# Reshaping a minibinder against LptE

The target is the LPS assembly lipoprotein LptE.

Target sequence: MKRLLVATLALGALTGLAGCSNVRPLYGSVALPGGAAPVNERMRYVDVALMEGRVGQKIRNELEFGLSHGGETPKPLYRLDIRYTDNSTPVGVEKQTNIPAGYLVTLNASYALTDIATGKTLTYGNSFANAAYDATNQRFANVRAARDAENRAATVIAQDIRTKIAVFLATHGS

Starting binder sequence: SRRREIRRYARMLARYGRRFERAGSEAEGERVQRELIRRKKQFAHLGLTPEELRELERLAAEYHEAQQ

The two are predicted to dock like this:
């Protein structure tokens, strides 16, 4: 009994120490290989340029929140320019009426990150998202459903671009 | 069958999304986008239910993330 209890305690202590020492948040103040400063701090220096349209403003707002973590933003060192296209395609048609039964929204976004001091483009990339919505015989409900689908796709775009900028900064820490 | 068609559509969306992400020029990105729009039309007659539309959206996202 005593020897079994001692062995159990020792095993639990070893596993507990190893577990605690290996848990770090990816998006926290973690110094990553190739990075000179914490990525979260460098992300605060990115200014998202104005975007056109309702969907563009949704992307920009989501990005600004994610880059700043909802806090103050310092004088920027980087400018992020984003352009996008919005394409809705029917995914079903009522054969007797030719009215679509639903739509698939596809957003395609292209971005460029620029060093403000030098004007040099540091990286370029692309992002995309799909969101679907039902078509009904209620026209105002369809407008709201389309807007909701666009907002869902815009949020995915913003999250993806944020991640890609974070990865770029982590691997290009100079 | 119908389930197979939804999966085929989702895989196509993921594949073209990845091609767009990896496009090396604005012109290539535009070509990929035009091809995607054309390929989406090939699925326009599936007649998906609301539940199937959500399945399509979910599967496309899953297949895209699996392709890392």

Every structure and every change in binding described here comes from computation, not measurement.

## The helices and their contacts with the target's strands

The p.Glu21Gln + p.Leu48Ile change seems to hurt predicted binding badly. In the starting design, our first parent, binder Glu21 lies against target Phe128 and forms a salt bridge with target Lys164, despite the like charge of target Asp160 nearby. Binder Leu48, in a loop, rests on target Val91. The variant cannot be placed reliably, so neither swap can be singled out.

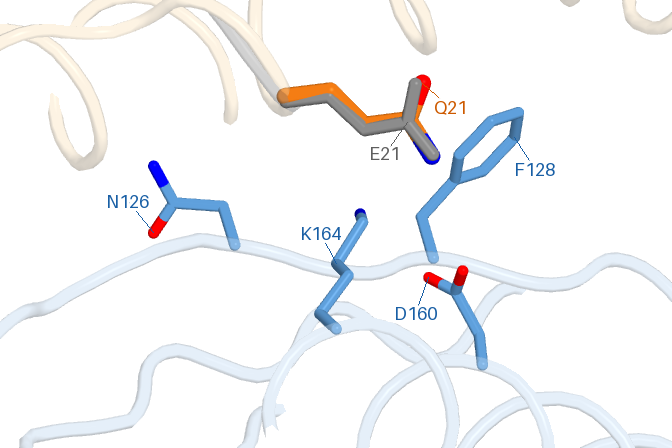
The p.Glu21Gln swap, with the old side chain gray, the new one orange, and target Asn126, Phe128, Asp160 and Lys164 blue. Here and below, any dashes link polar atoms that lie close in one sampled model; the text follows the consensus of the predictions, so the two can differ.

Next it is p.Glu57Met under examination, and modelled binding worsens sharply. Glu57, on the binder's third helix, contacts target Ala131, hydrogen-bonds to the backbone of target Ala132 and pairs with target Arg152. Methionine has comparable reach but no charge, and the variant finds no dependable binding mode. The carboxylate probably acts as an anchor.

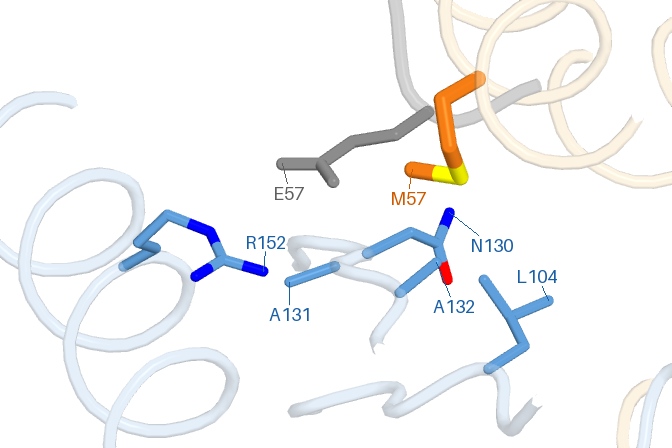
The p.Glu57Met swap beside target Ala131, Ala132 and Arg152.

With p.Arg2Lys in place, the binder is predicted to bind better. Neither residue at this first-helix position keeps a lasting contact with LptE, so the interface does not explain the gain. This variant becomes the parent.

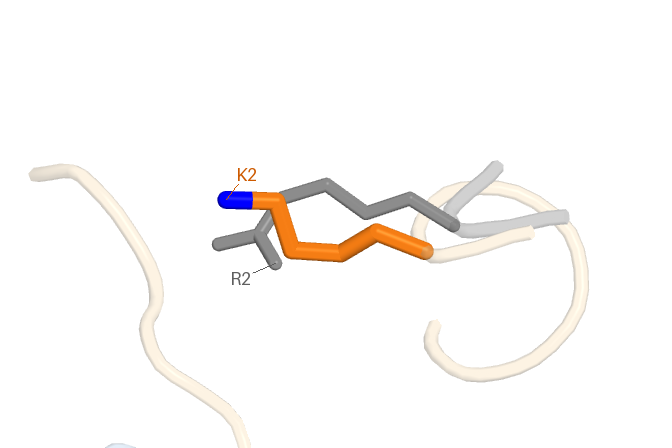
The p.Arg2Lys swap, with no target residue close enough to draw.

Assessed together, p.Glu57Phe + p.His64Met fall far below the parent in predicted binding. Phenylalanine cannot reproduce binder Glu57's bonds to target Ala132 and Arg152, while methionine replaces a histidine that leans on target Phe128. No trustworthy complex emerges. Losing the glutamate could be enough to explain this, leaving the effect of binder Met64 unknown.

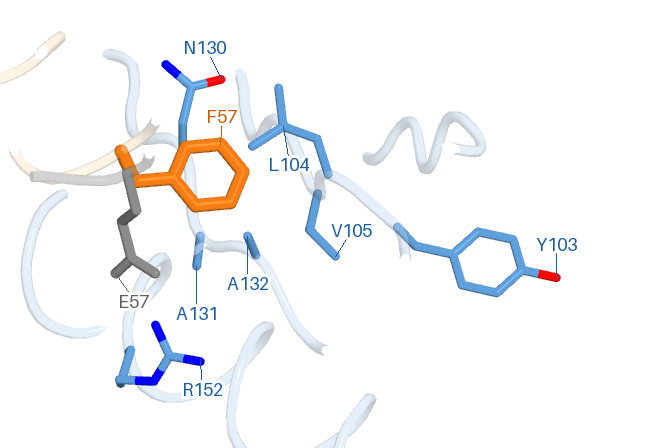
The p.Glu57Phe swap, overlaid on the parent's pose, near target Ala131, Ala132 and Arg152.

The p.Tyr9Leu + p.Phe20Lys + p.Ile37Thr change appears to do severe harm to modelled binding. In the parent, binder Tyr9 covers target Val91 and Leu104, and binder Ile37 meets target Asn87. Binder Phe20 spreads across target Asn108, Ala109, Asn126 and Ser127, with a backbone hydrogen bond to that Asn126. A flexible, charged lysine may be a poor substitute for the ring, but the variant's placement is uncertain and the blame cannot be divided.

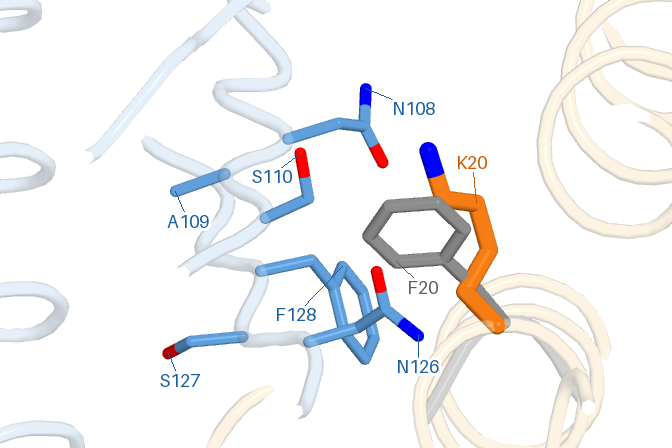
The p.Phe20Lys swap beside target Asn108, Ala109, Asn126 and Ser127.

## Around target Val91 and Leu104

For p.Ile37Gln + p.Ala44Arg, the prediction is that binding improves. Binder Arg44 keeps the alanine's backbone hydrogen bonds to target Gly92 and Val93, and its longer side chain now lies along that valine and hydrogen-bonds to target Asn98. Binder His45 also settles against target Val93 and bonds to its backbone. Meanwhile binder Gln37 only grazes target Asn87 and Thr89, and binder Lys40 lets go of target Asn87 and Leu104. The fuller loop contact may outweigh those losses, though neither swap is tested alone. Both carry forward.

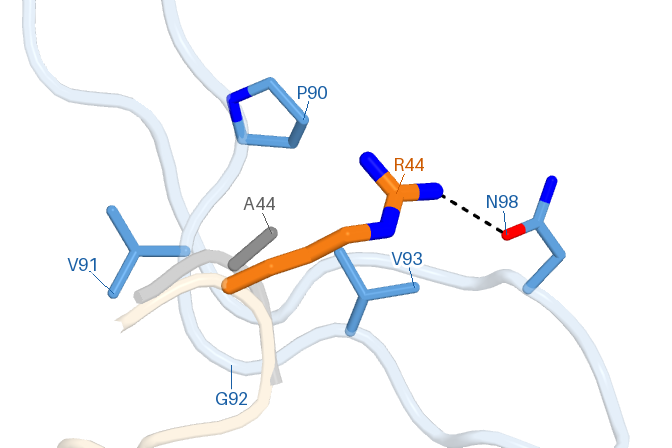
The p.Ala44Arg swap beside target Gly92, Val93 and Asn98.

With p.Tyr9Phe + p.His64Ser in place, expected binding is about the same. Binder Phe9 reaches target Val91 and Leu104, whereas this parent's tyrosine engages only the leucine. Binder position 64 skims target Phe128 with either side chain. Binder Arg44 loses its hold on target Val93 and Asn98, perhaps offsetting any gain, and the parent stays.

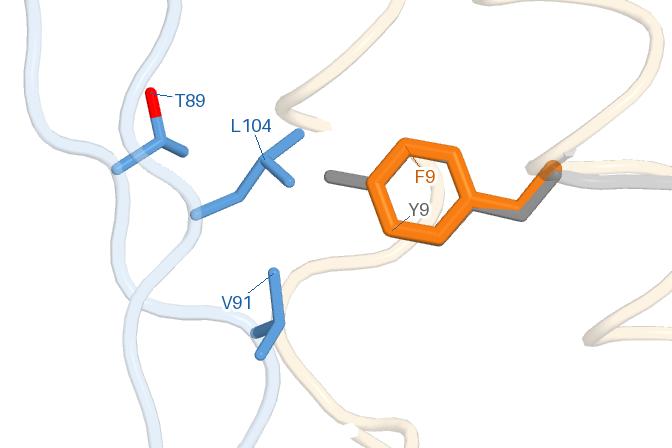
The p.Tyr9Phe swap near target Thr89, Val91 and Leu104.

Set against the parent, p.Leu53Gly does far worse in predicted binding. Binder Leu53 fills the space among target Val91, Ala132 and Asp134, while glycine manages only a faint contact with the alanine. Binder Leu56 picks up target Leu104, but binder Arg44 disengages from target Val93 and Asn98. The likely cost is lost hydrophobic packing, and glycine may also loosen the third helix.

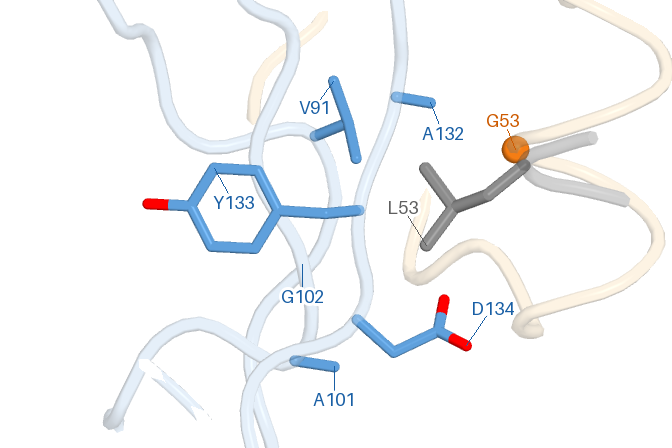
The p.Leu53Gly swap among target Val91, Ala132 and Asp134.

The p.Tyr9Phe + p.Gly47Pro + p.His64Ser change seems to help predicted binding. Binder Phe9 again spans target Val91 and Leu104, binder Ser64 sits against target Phe128, and the backbone of binder Ala23 gains a hydrogen bond to target Asn126. Binder Leu46 loses its backbone bond to target Gly92, and binder Leu53 leaves target Val91.

The other two swaps are neutral together on this same parent, so the proline makes the difference in their company. Yet it has no persistent target contact, where glycine brushes target Gly92. It may work by restricting the loop's shape. All three swaps enter the parent.

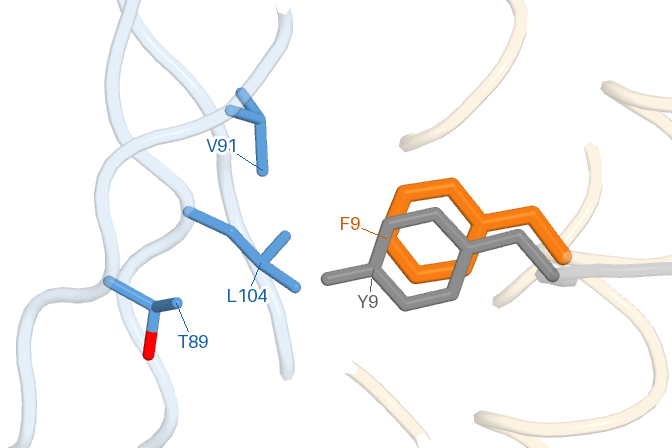
The p.Tyr9Phe swap in this variant, with target Thr89, Val91 and Leu104.

When the swap is p.Leu13Ala, computed binding drops steeply. Leu13, on the binder's first helix, presses against target Leu104. Alanine falls short of it and makes only glancing contact with target Phe128 and Asn130, which suggests that this spot needs nonpolar bulk.

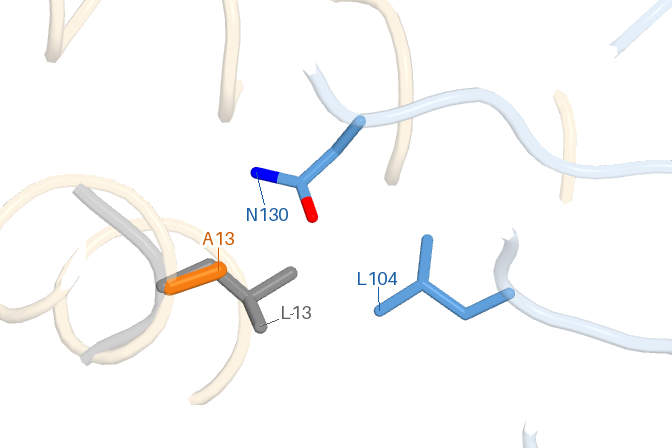
The p.Leu13Ala swap near target Leu104 and Asn130.

## The binder's loop and third helix

With p.Leu48Gln + p.Glu57Phe in place, the binder is expected to bind far worse. A polar amide replaces the leucine against target Val91, and the salt bridge to target Arg152 again becomes impossible. The modelled arrangement is too uncertain to read, and with binder Glu57 gone we learn little about Gln48 itself.

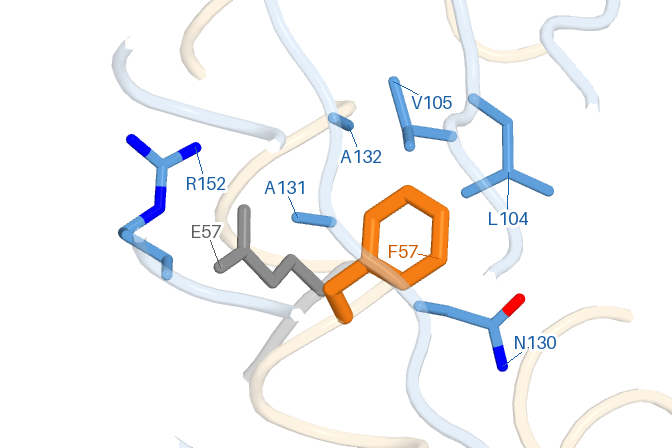
The p.Glu57Phe swap, superposed on the parent's pose, with target Ala131, Ala132 and Arg152.

Taken together, p.Leu48Lys + p.Pro50Tyr underperform the parent in predicted binding. Binder Lys48 trades nonpolar contact with target Val91 for a salt bridge to target Glu94, while binder Tyr50 meets target Asp134 as the proline does. Binder Leu46 regains its bond to target Gly92 and binder Pro47 reaches target Val91, but binder Ala23 loses its bond to target Asn126 and binder His45 no longer nestles against target Val93. The salt bridge may not repay the lost packing, although the tyrosine could also contribute.

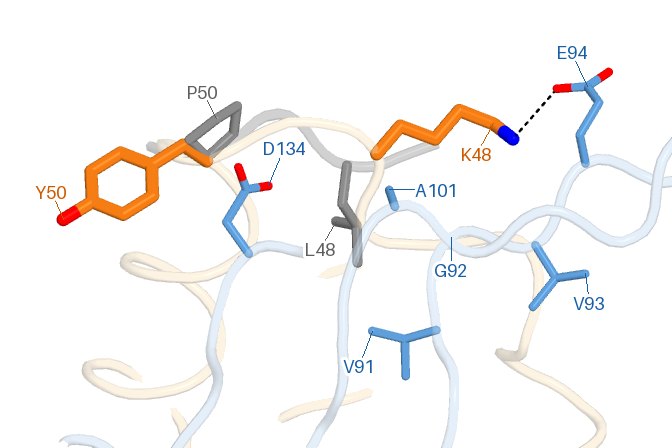
The p.Leu48Lys + p.Pro50Tyr swaps near target Val91, Glu94 and Asp134.

The p.Gly17Ala + p.Arg44Gln + p.His45Glu change looks very damaging to modelled binding. Binder Ala17 makes fuller contact with target Phe128. Binder Gln44 keeps the backbone bonds but shifts from target Val93 and Asn98 toward target Thr89 and Pro90, and binder Glu45 retains target Lys95 while releasing target Val93. Contacts along the helices are both gained and lost. A weaker grip around that valine is a reasonable explanation, though no swap is isolated.

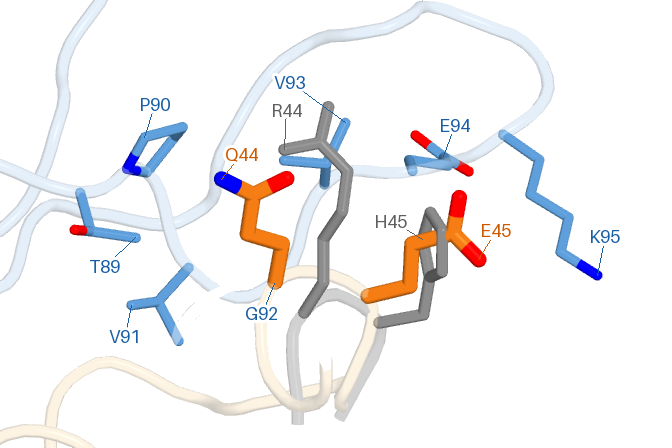
The p.Arg44Gln + p.His45Glu swaps along target Thr89 through Lys95.

## From target Phe128 across to Val91

In the case of p.Glu21Gln + p.Ser64Asn, predicted binding holds, and the parent is retained. Binder Gln21 gives up the salt bridge with target Lys164 but also escapes repulsion from target Asp160, and these effects may cancel. It only skirts target Phe128, while binder Asn64 leaves that ring. The charge at binder position 21 thus looks dispensable in this setting.

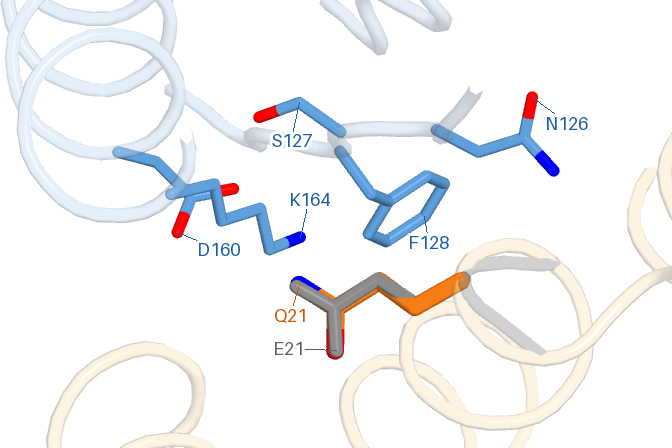
The p.Glu21Gln swap near target Phe128, Asp160 and Lys164.

With p.Tyr16Asp + p.Leu36Ala in place, the binder is modelled as binding better. Neither position consistently touches LptE before or after, and binder Lys40 even loses a hydrogen bond to target Thr89. The contacts offer no explanation for the gain. Both swaps join the parent.

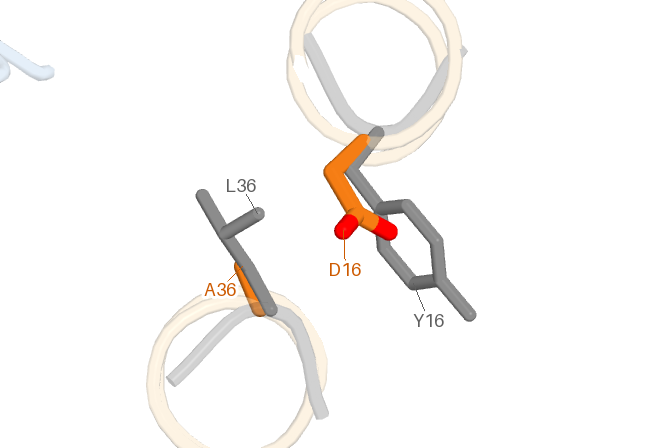
The p.Tyr16Asp + p.Leu36Ala swaps, with no target residue near enough to show.

Compared with that parent, p.Arg44Asn + p.Leu48Arg + p.Glu57Tyr fares far worse in predicted binding. The swaps shorten the side chain that reaches target Asn98, put a charge where leucine meets target Val91, and remove the partner of target Arg152. No convincing docking results, as in every other variant lacking binder Glu57, though all three swaps may contribute.

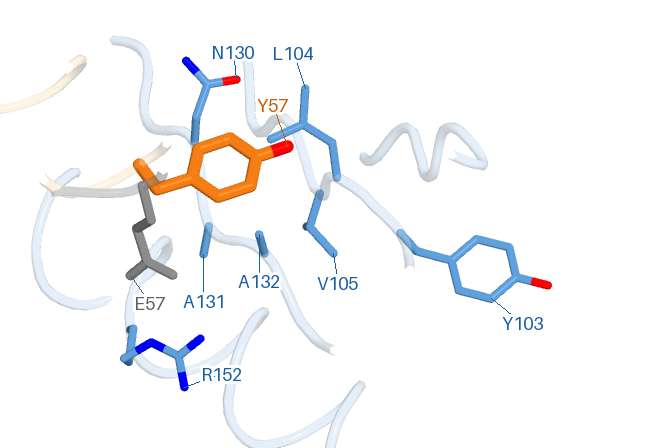
The p.Glu57Tyr swap, laid onto the parent's pose, beside target Ala131, Ala132 and Arg152.

The p.Arg18Leu + p.Leu48Ile change seems to do essentially nothing to predicted binding, and it is not kept. Binder position 18 remains at the fringe of target Phe128, and binder Ile48 preserves the nonpolar contact with target Val91. Both swaps from the first variant have now been tolerated in other combinations, so their joint failure may depend on the pairing or the earlier background.

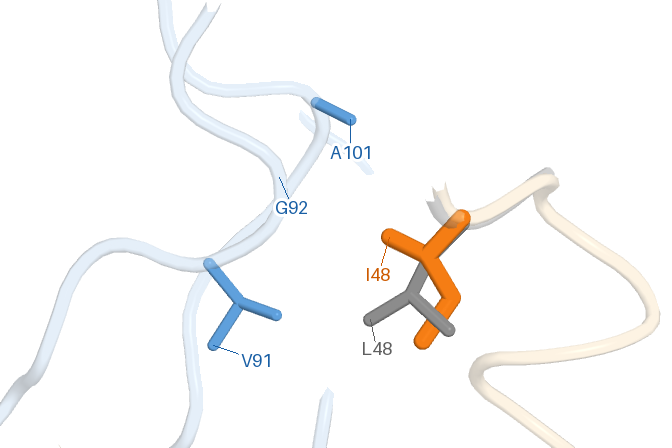
The p.Leu48Ile swap beside target Val91, Gly92 and Ala101.

## The whole interface

The best design carries p.Arg2Lys + p.Tyr9Phe + p.Tyr16Asp + p.Leu36Ala + p.Ile37Gln + p.Ala44Arg + p.Gly47Pro + p.His64Ser. It is predicted to bind far better than the start, with a confidently modelled interface.

Final binder sequence: SKRREIRRFARMLARDGRRFERAGSEAEGERVQREAQRRKKQFRHLPLTPEELRELERLAAEYSEAQQ

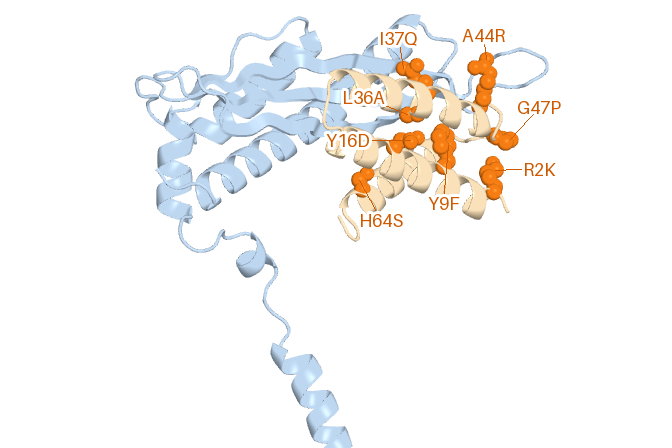
The whole final complex, with the target pale blue, the binder pale orange and the side chains that differ from the start as orange spheres.

The predictions favor a binder that covers LptE's strands with nonpolar side chains and secures them with polar bonds. Single swaps give the clearest support for three binder residues: Glu57 facing target Arg152 and the Ala132 backbone, Leu13 on target Leu104, and Leu53 against target Ala132 and Asp134. Combined swaps point less firmly to aromatic rings at binder positions 9 and 20, and to leucine or isoleucine at 48 against target Val91.

In the binder's loop, the predictions favor Arg44 and His45 holding the target segment around Val93, with proline at 47. Binder Glu26, Gln33 and Lys40 keep polar bonds to target Arg83, Thr85 and Thr106, respectively, but their importance is untested. Binder positions 18, 21 and 64 appear more forgiving. The changes to avoid are replacing the acid at 57 with a hydrophobic or aromatic group, cutting back the leucines at 13 or 53, and probably putting a charge at 20 or 48.